Mutations in a minibinder against a glycosyl transferase family 28 C-terminal domain-containing protein

The target was a glycosyl transferase family 28 C-terminal domain-containing protein from Eubacteriales.

Target sequence: MIFVILGTQDKKFPRLLDALQKKIDDGKISKKEEIIVQAGSTKYESKNMKIIDYMSVRKFEECIDRADLIICHAGVGTILTALKKGKKIIAAARLKQYGEHVNDHQLQILDNFTAEGYILALEDFDKIDLLIKQAKRFTPAKFKSNKRYFLRQLEKEINILG

Starting binder sequence: MSERRRAFRRLFREPPDLEEDFEEARRSASPEQLRELRRLAREVKRKLRREGKTFEELVSEYSEEELDEAIFGNGGDLYQAMRNALALLASR

All structures were computer models, and all effects on binding were predicted from them rather than measured.

Trial 1 introduced L67Y, I71N and L86V into the starting binder, the initial template, and engagement with the target likely faded. In helix 5, I71 had packed against target K147, F150 and L151, whereas N71 reached only F150. Y67 gained packing on target K147 and L151, and V86 kept the leucine's partners. A polar amide may have suited this largely nonpolar patch poorly, although I71N was not tested alone.

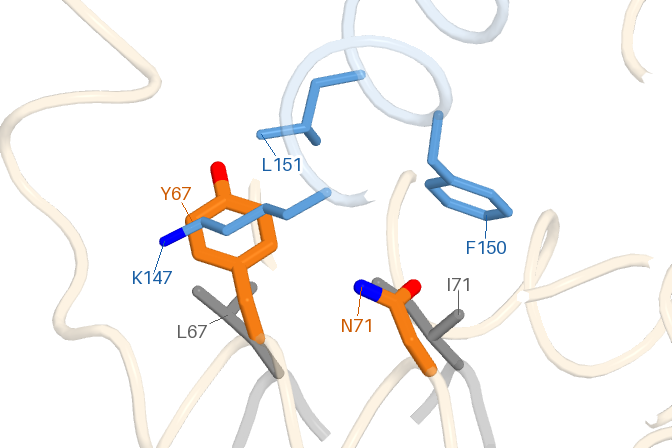
I71N and L67Y beside target K147, F150 and L151, with old side chains in gray, new ones in orange and target residues in blue. Each close-up shows one of several predicted models, with close polar atoms joined by dashes; only those that persist from model to model count as bonds in the text.

Scoring A41G with D77N in trial 2 suggested essentially unchanged binding, and the template was kept. A41 in helix 3 had rested on target I158 and L161, while glycine only grazed I158. Position 77 made no persistent contact in either form. The alanine methyl group apparently contributed little.

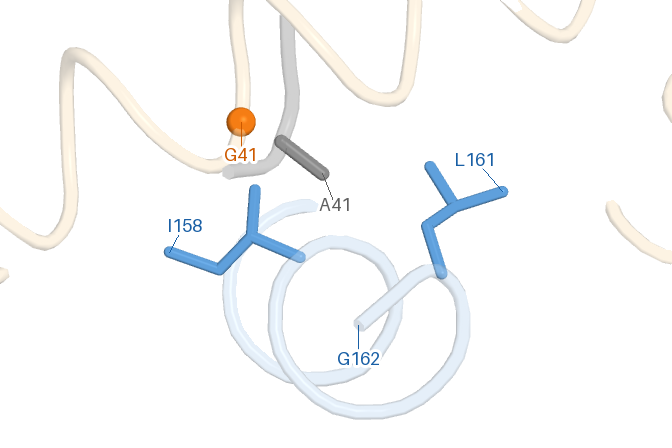
A41G beside target I158, L161 and G162.

According to the prediction for trial 3, the L18I/R26K variant bound much like the template, which stayed in place. Loop residue I18 lost target Y149 but still met F150 and Q153. K26 lost target I160 but preserved the salt bridge to E157. Both mutations conserved side-chain character, which probably explained the tolerance.

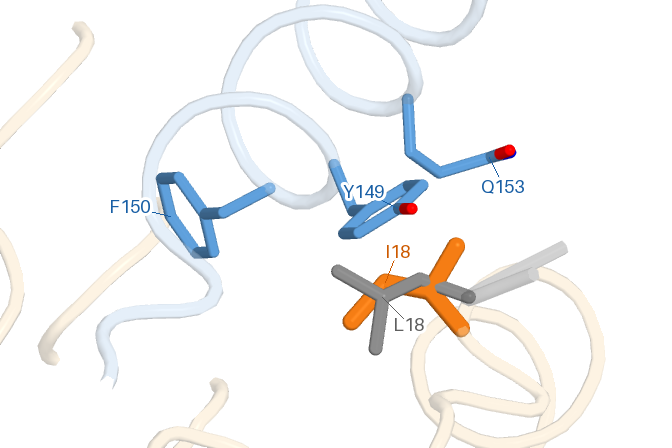
L18I beside target Y149, F150 and Q153.

In trial 4, the E14L/P16V/L67E variant's engagement likely remained steady, and it was not adopted. The binder loop gave up a backbone hydrogen bond from position 14 to target N146, along with the proline's packing on N146 and Y149. E67 formed a salt bridge with target K147. Either the loop contacts were dispensable or the new charge pair offset their loss.

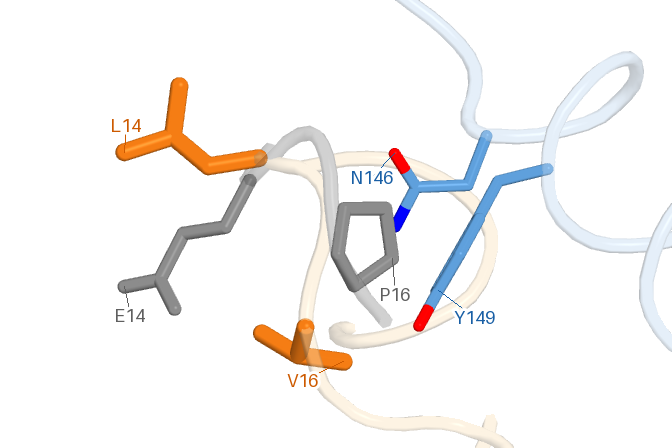
E14L and P16V near target N146 and Y149.

Scoring F8Y, L18H and L37F in trial 5 suggested better binding, and this variant became the template. L37 in helix 3 had reached only target L161, whereas F37 spanned L154, I158 and L161, a hydrophobic stripe along one helix face. H18 exchanged the leucine's packing for a backbone hydrogen bond to target Y149. Y8 lost packing on target F113 and E116 and only brushed N112. Fuller coverage of the stripe was a plausible source of the gain, but the mutations were not separated.

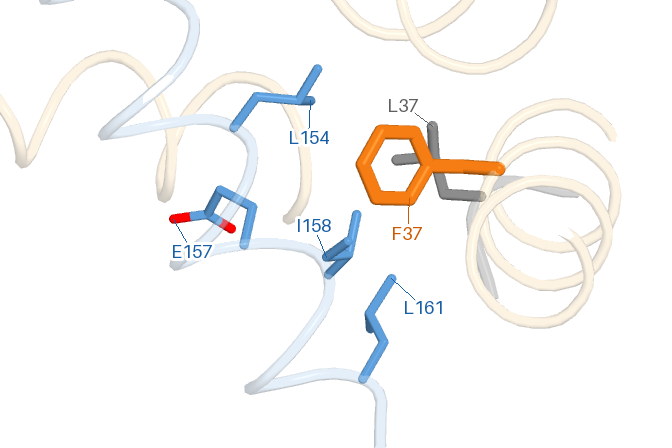
L37F beside target L154, E157, I158 and L161.

The V59M/D68I variant of trial 6 was predicted to bind far worse than the template and was discarded. D68 in helix 5 had formed salt bridges with target K84 and K147, while I68 offered only packing on V76 and L80. M59 still lay against target L151. Leaving the lysines without this carboxylate probably cost more than the added nonpolar contact returned.

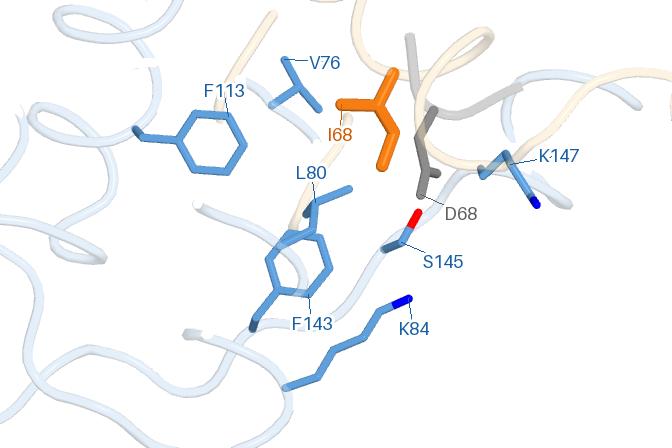
D68I among target V76, L80, K84 and K147.

With R5T and K45M in trial 7, engagement likely held steady, and the template was retained. T5 lost the arginine's hydrogen bond to target N112. M45 still touched target G162, but lost the lysine's packing on I158 and its hydrogen bond to that residue's backbone. Neither polar contact appeared essential, although new packing by binder Y8 and F12 may have compensated.

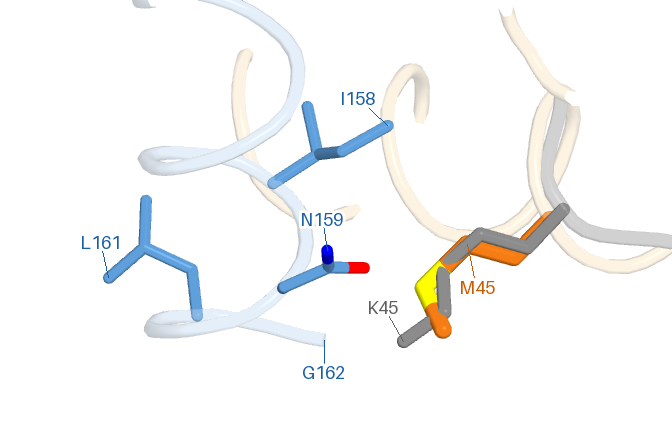
K45M near target I158, N159, L161 and G162.

Scoring R13W and A81W in trial 8 suggested poorer binding, so neither was kept. R13 had touched target E116 and made a backbone hydrogen bond to N146. W13 lost that bond but spread across target N112, F113, E116, Y118 and F143, while W81 stayed on F150. Binder R5, R9 and F12 all lost contacts with target N112, so the indole at position 13 may have gained its footprint at its neighbours' expense.

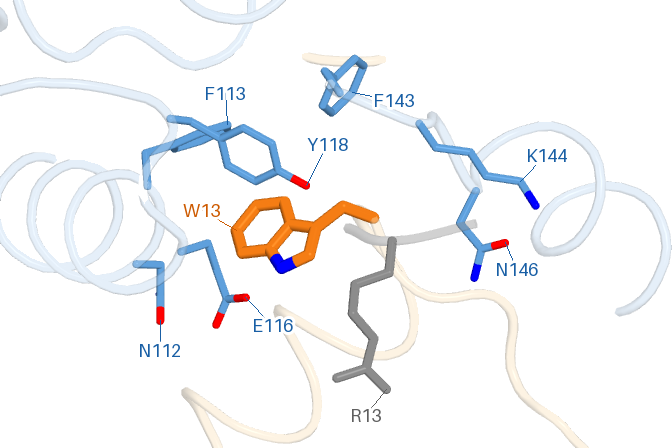
R13W among target N112, F113, E116, Y118, F143 and N146.

According to the prediction for trial 9, the P16Y/F22H/L78W variant bound worse than the template, and it was dropped. F22 in helix 2 had covered target Y149, F150, Q153 and E157, but H22 retained only E157. Y16 lost the proline's contact with target Y149, and W78 remained on F150. Reduced packing on the adjacent target aromatics was a likely cause.

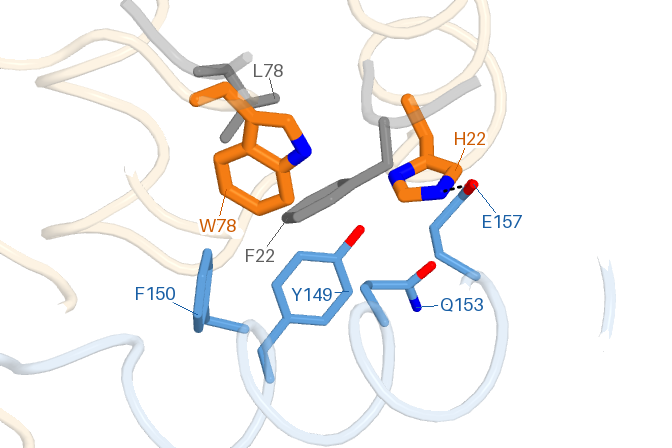
F22H and L78W beside target Y149, F150, Q153 and E157.

In trial 10, the R26K/A41L/L67F variant's engagement likely faded sharply, and the template stood. K26 kept the salt bridge to target E157 but lost L161. L41 added target E157 to its contact with I158, and F67 added L151 to its contact with K147. These contacts did not explain so large a decline. Because R26K had been tolerated in trial 3, crowding at position 41 or 67 seemed more plausible.

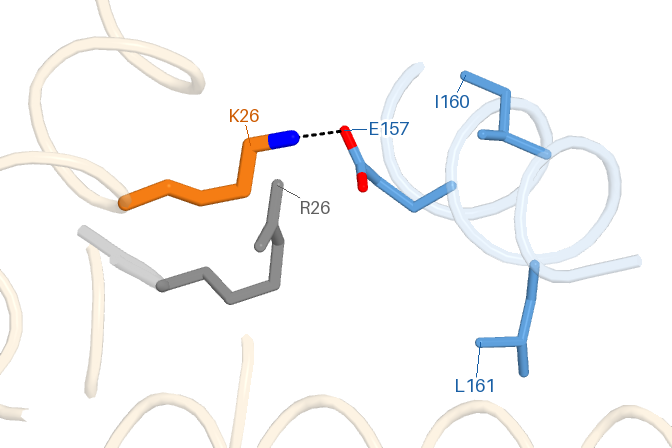
R26K beside target E157, I160 and L161.

Scoring D17W and V59W in trial 11 pointed to poorer binding, and both were set aside. D17 had only skimmed target Y149, whereas W17 packed on F150. W59 kept the valine's contact with target L151. Elsewhere, binder L11 lost target F150, and R5 and R9 lost their hydrogen bonds to target N112, suggesting that the large rings disturbed existing contacts.

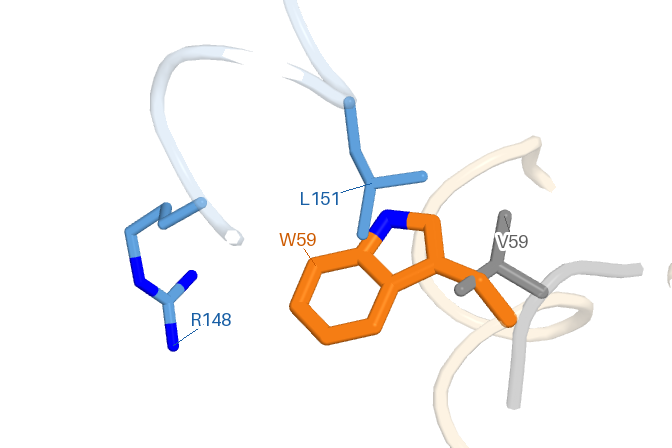
V59W beside target R148 and L151.

The F12A/F22M variant of trial 12 was predicted to bind worse than the template and was not retained. F12 in helix 1 had packed on target N112 and F113 and made a backbone hydrogen bond to Y118, whereas A12 scarcely reached E116. M22 kept target Q153 and E157 but, like H22 before it, lost Y149 and F150. Both mutations removed packing between aromatic rings, and either could have been responsible.

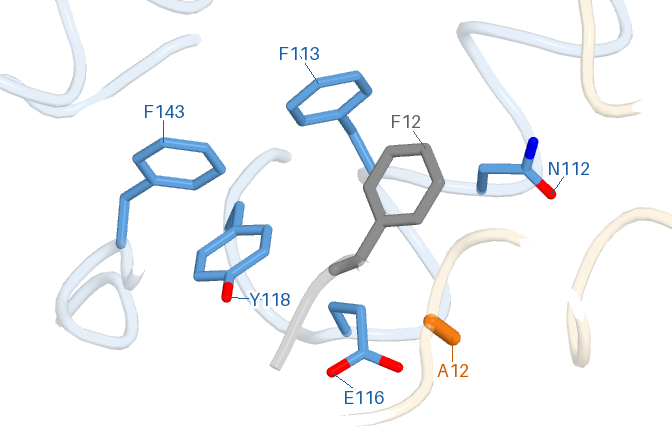
F12A near target N112, F113, E116 and Y118.

With F37Y, L78Y and A81Q in trial 13, engagement likely weakened greatly, leaving the template unchanged. Y37 touched only target L161, giving up L154 and I158. In helix 6, Y78 and Q81 both remained on target F150. Each mutation brought a polar group to a hydrophobic surface, where shedding water without gaining a hydrogen bond may have been costly.

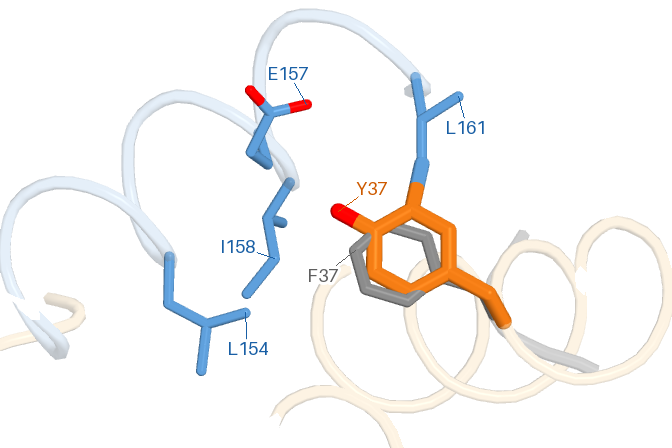
F37Y beside target L154, E157, I158 and L161.

Scoring R9K and E43K in trial 14 suggested better binding, and both entered the template. K9 kept the salt bridge to target D111 but lacked the arginine's hydrogen bond to N112. Position 43 had no lasting target contact before or after. The contacts did not account for the gain, although an indirect effect of the charge reversal was possible.

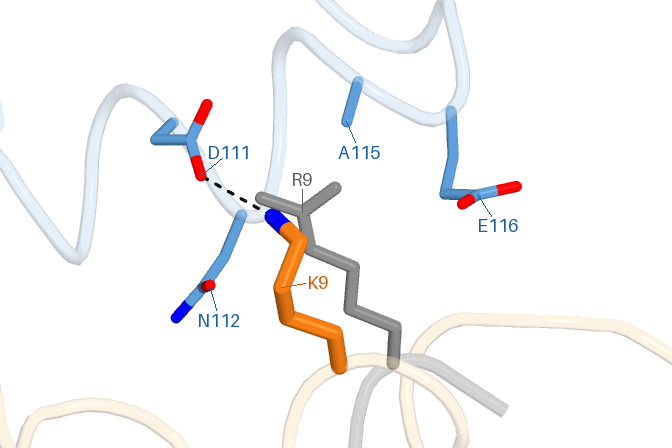
R9K beside target D111, N112, A115 and E116.

According to the prediction for trial 15, the E23Q/I71Y variant bound far worse than the template, and it was rejected. Q23 lost a backbone hydrogen bond to target E157. Y71 kept target K147 and F150 but traded L151 for N146, while binder K9 and L11 lost target D111 and F150, respectively. Together with trial 1, this hinted that position 71 suited a compact nonpolar side chain, though E23Q may also have contributed.

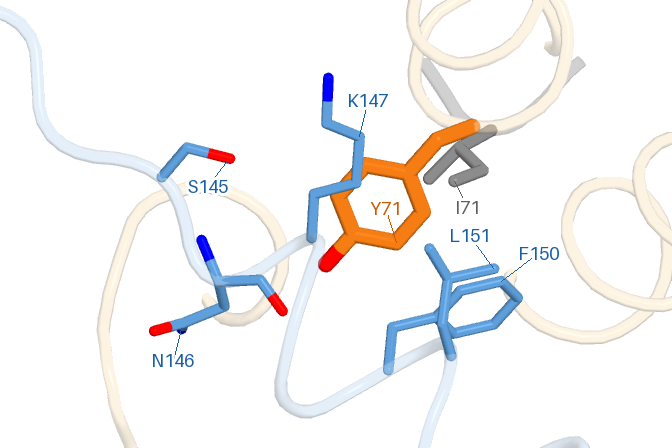
I71Y among target N146, K147, F150 and L151.

In trial 16, the E23Q/F55L variant's engagement likely fell steeply, and it was not carried forward. F55 in helix 4 had spanned target L151, E155 and I158, whereas L55 reached only E155. Q23 again lost its backbone hydrogen bond to target E157. Leucine may have been too small for this site, but E23Q was shared with the preceding trial and could have underlain both declines.

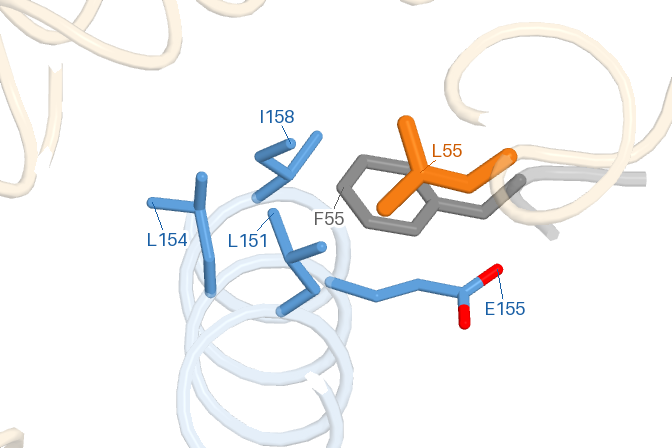
F55L beside target L151, L154, E155 and I158.

Scoring K9R, F72Y and Q80E in trial 17 suggested better binding, and the variant became the template. F72 had leaned on target K147, whereas Y72 packed on F143 and S145 and hydrogen-bonded to the N146 backbone. Binder D68 also gained a hydrogen bond to target S145. The restored R9 kept target D111, regained its hydrogen bond to N112 and packed on N112 and A115, while E80 made no stable contact. Tyrosine plausibly anchored the target loop through both ring and hydroxyl, although its effect was not isolated.

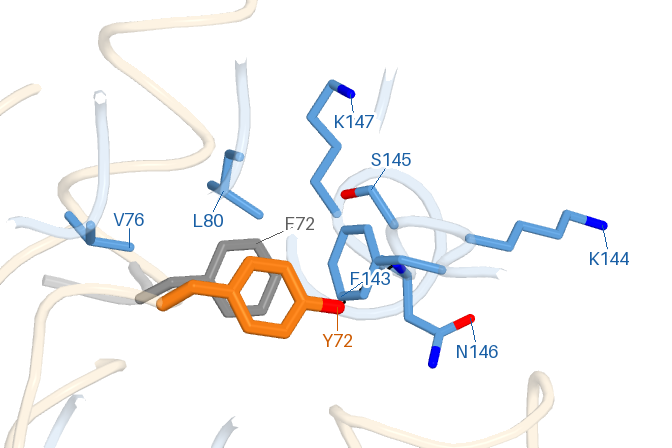
F72Y beside target F143, S145, N146 and K147.

The L11V/F12I/A41I variant of trial 18 was predicted to bind far worse than the template and was discarded. V11 lost packing on target F150, and I12 lost F113 while gaining packing on E116 and Y118. I41 added target L161, but binder R9 lost its polar bonds to target D111 and N112. All three new side chains were β-branched, which may have strained their helices and compounded the loss of aromatic partners.

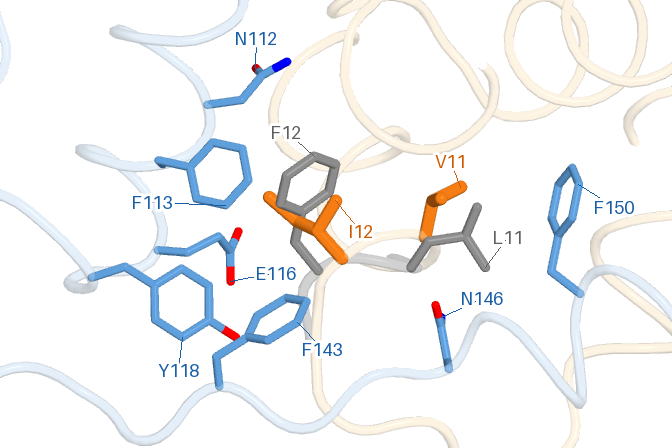
F12I and L11V near target N112, F113, E116, Y118 and F150.

The best design was the trial 17 variant, which carried F8Y, L18H, L37F, E43K, F72Y and Q80E and was predicted to bind far better than the starting binder.

Final binder sequence: MSERRRAYRRLFREPPDHEEDFEEARRSASPEQLREFRRLARKVKRKLRREGKTFEELVSEYSEEELDEAIYGNGGDLYEAMRNALALLASR

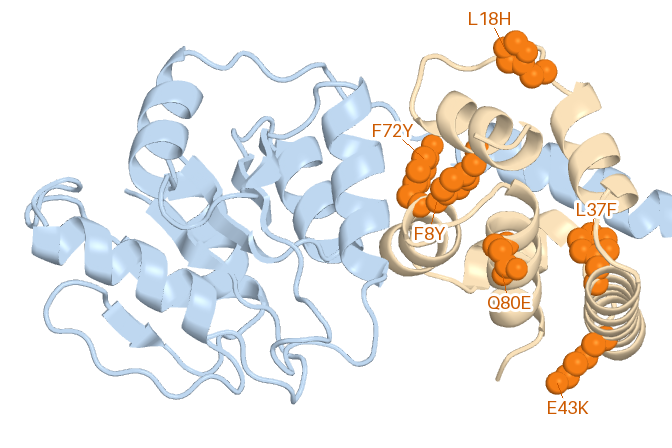
The final complex, with the target in pale blue, the binder in pale orange and side chains that differ from the start as orange spheres.

Overall, the predictions favored hydrophobic coverage of the target helix bearing Y149, F150, L151, L154, I158 and L161. The binder supplied this through phenylalanines at 22, 37 and 55 and aliphatic side chains at 11, 71, 78 and 81, while F12 covered target F113 nearby. Around this core, the favored designs paired binder D68 with target K84 and K147, basic residues at 9 and 26 with target D111 and E157, and a tyrosine at 72 with the target loop from F143 to N146.

Because mutations were always combined, these preferences remained inferences. The predictions disfavored variants that put polar groups on the hydrophobic surface, replaced the core phenylalanines with smaller residues, removed the acid at binder position 23 or 68, enlarged A41, or placed large aromatics at 13, 59, 67, 71, 78 or 81, even when the added bulk touched more of the target.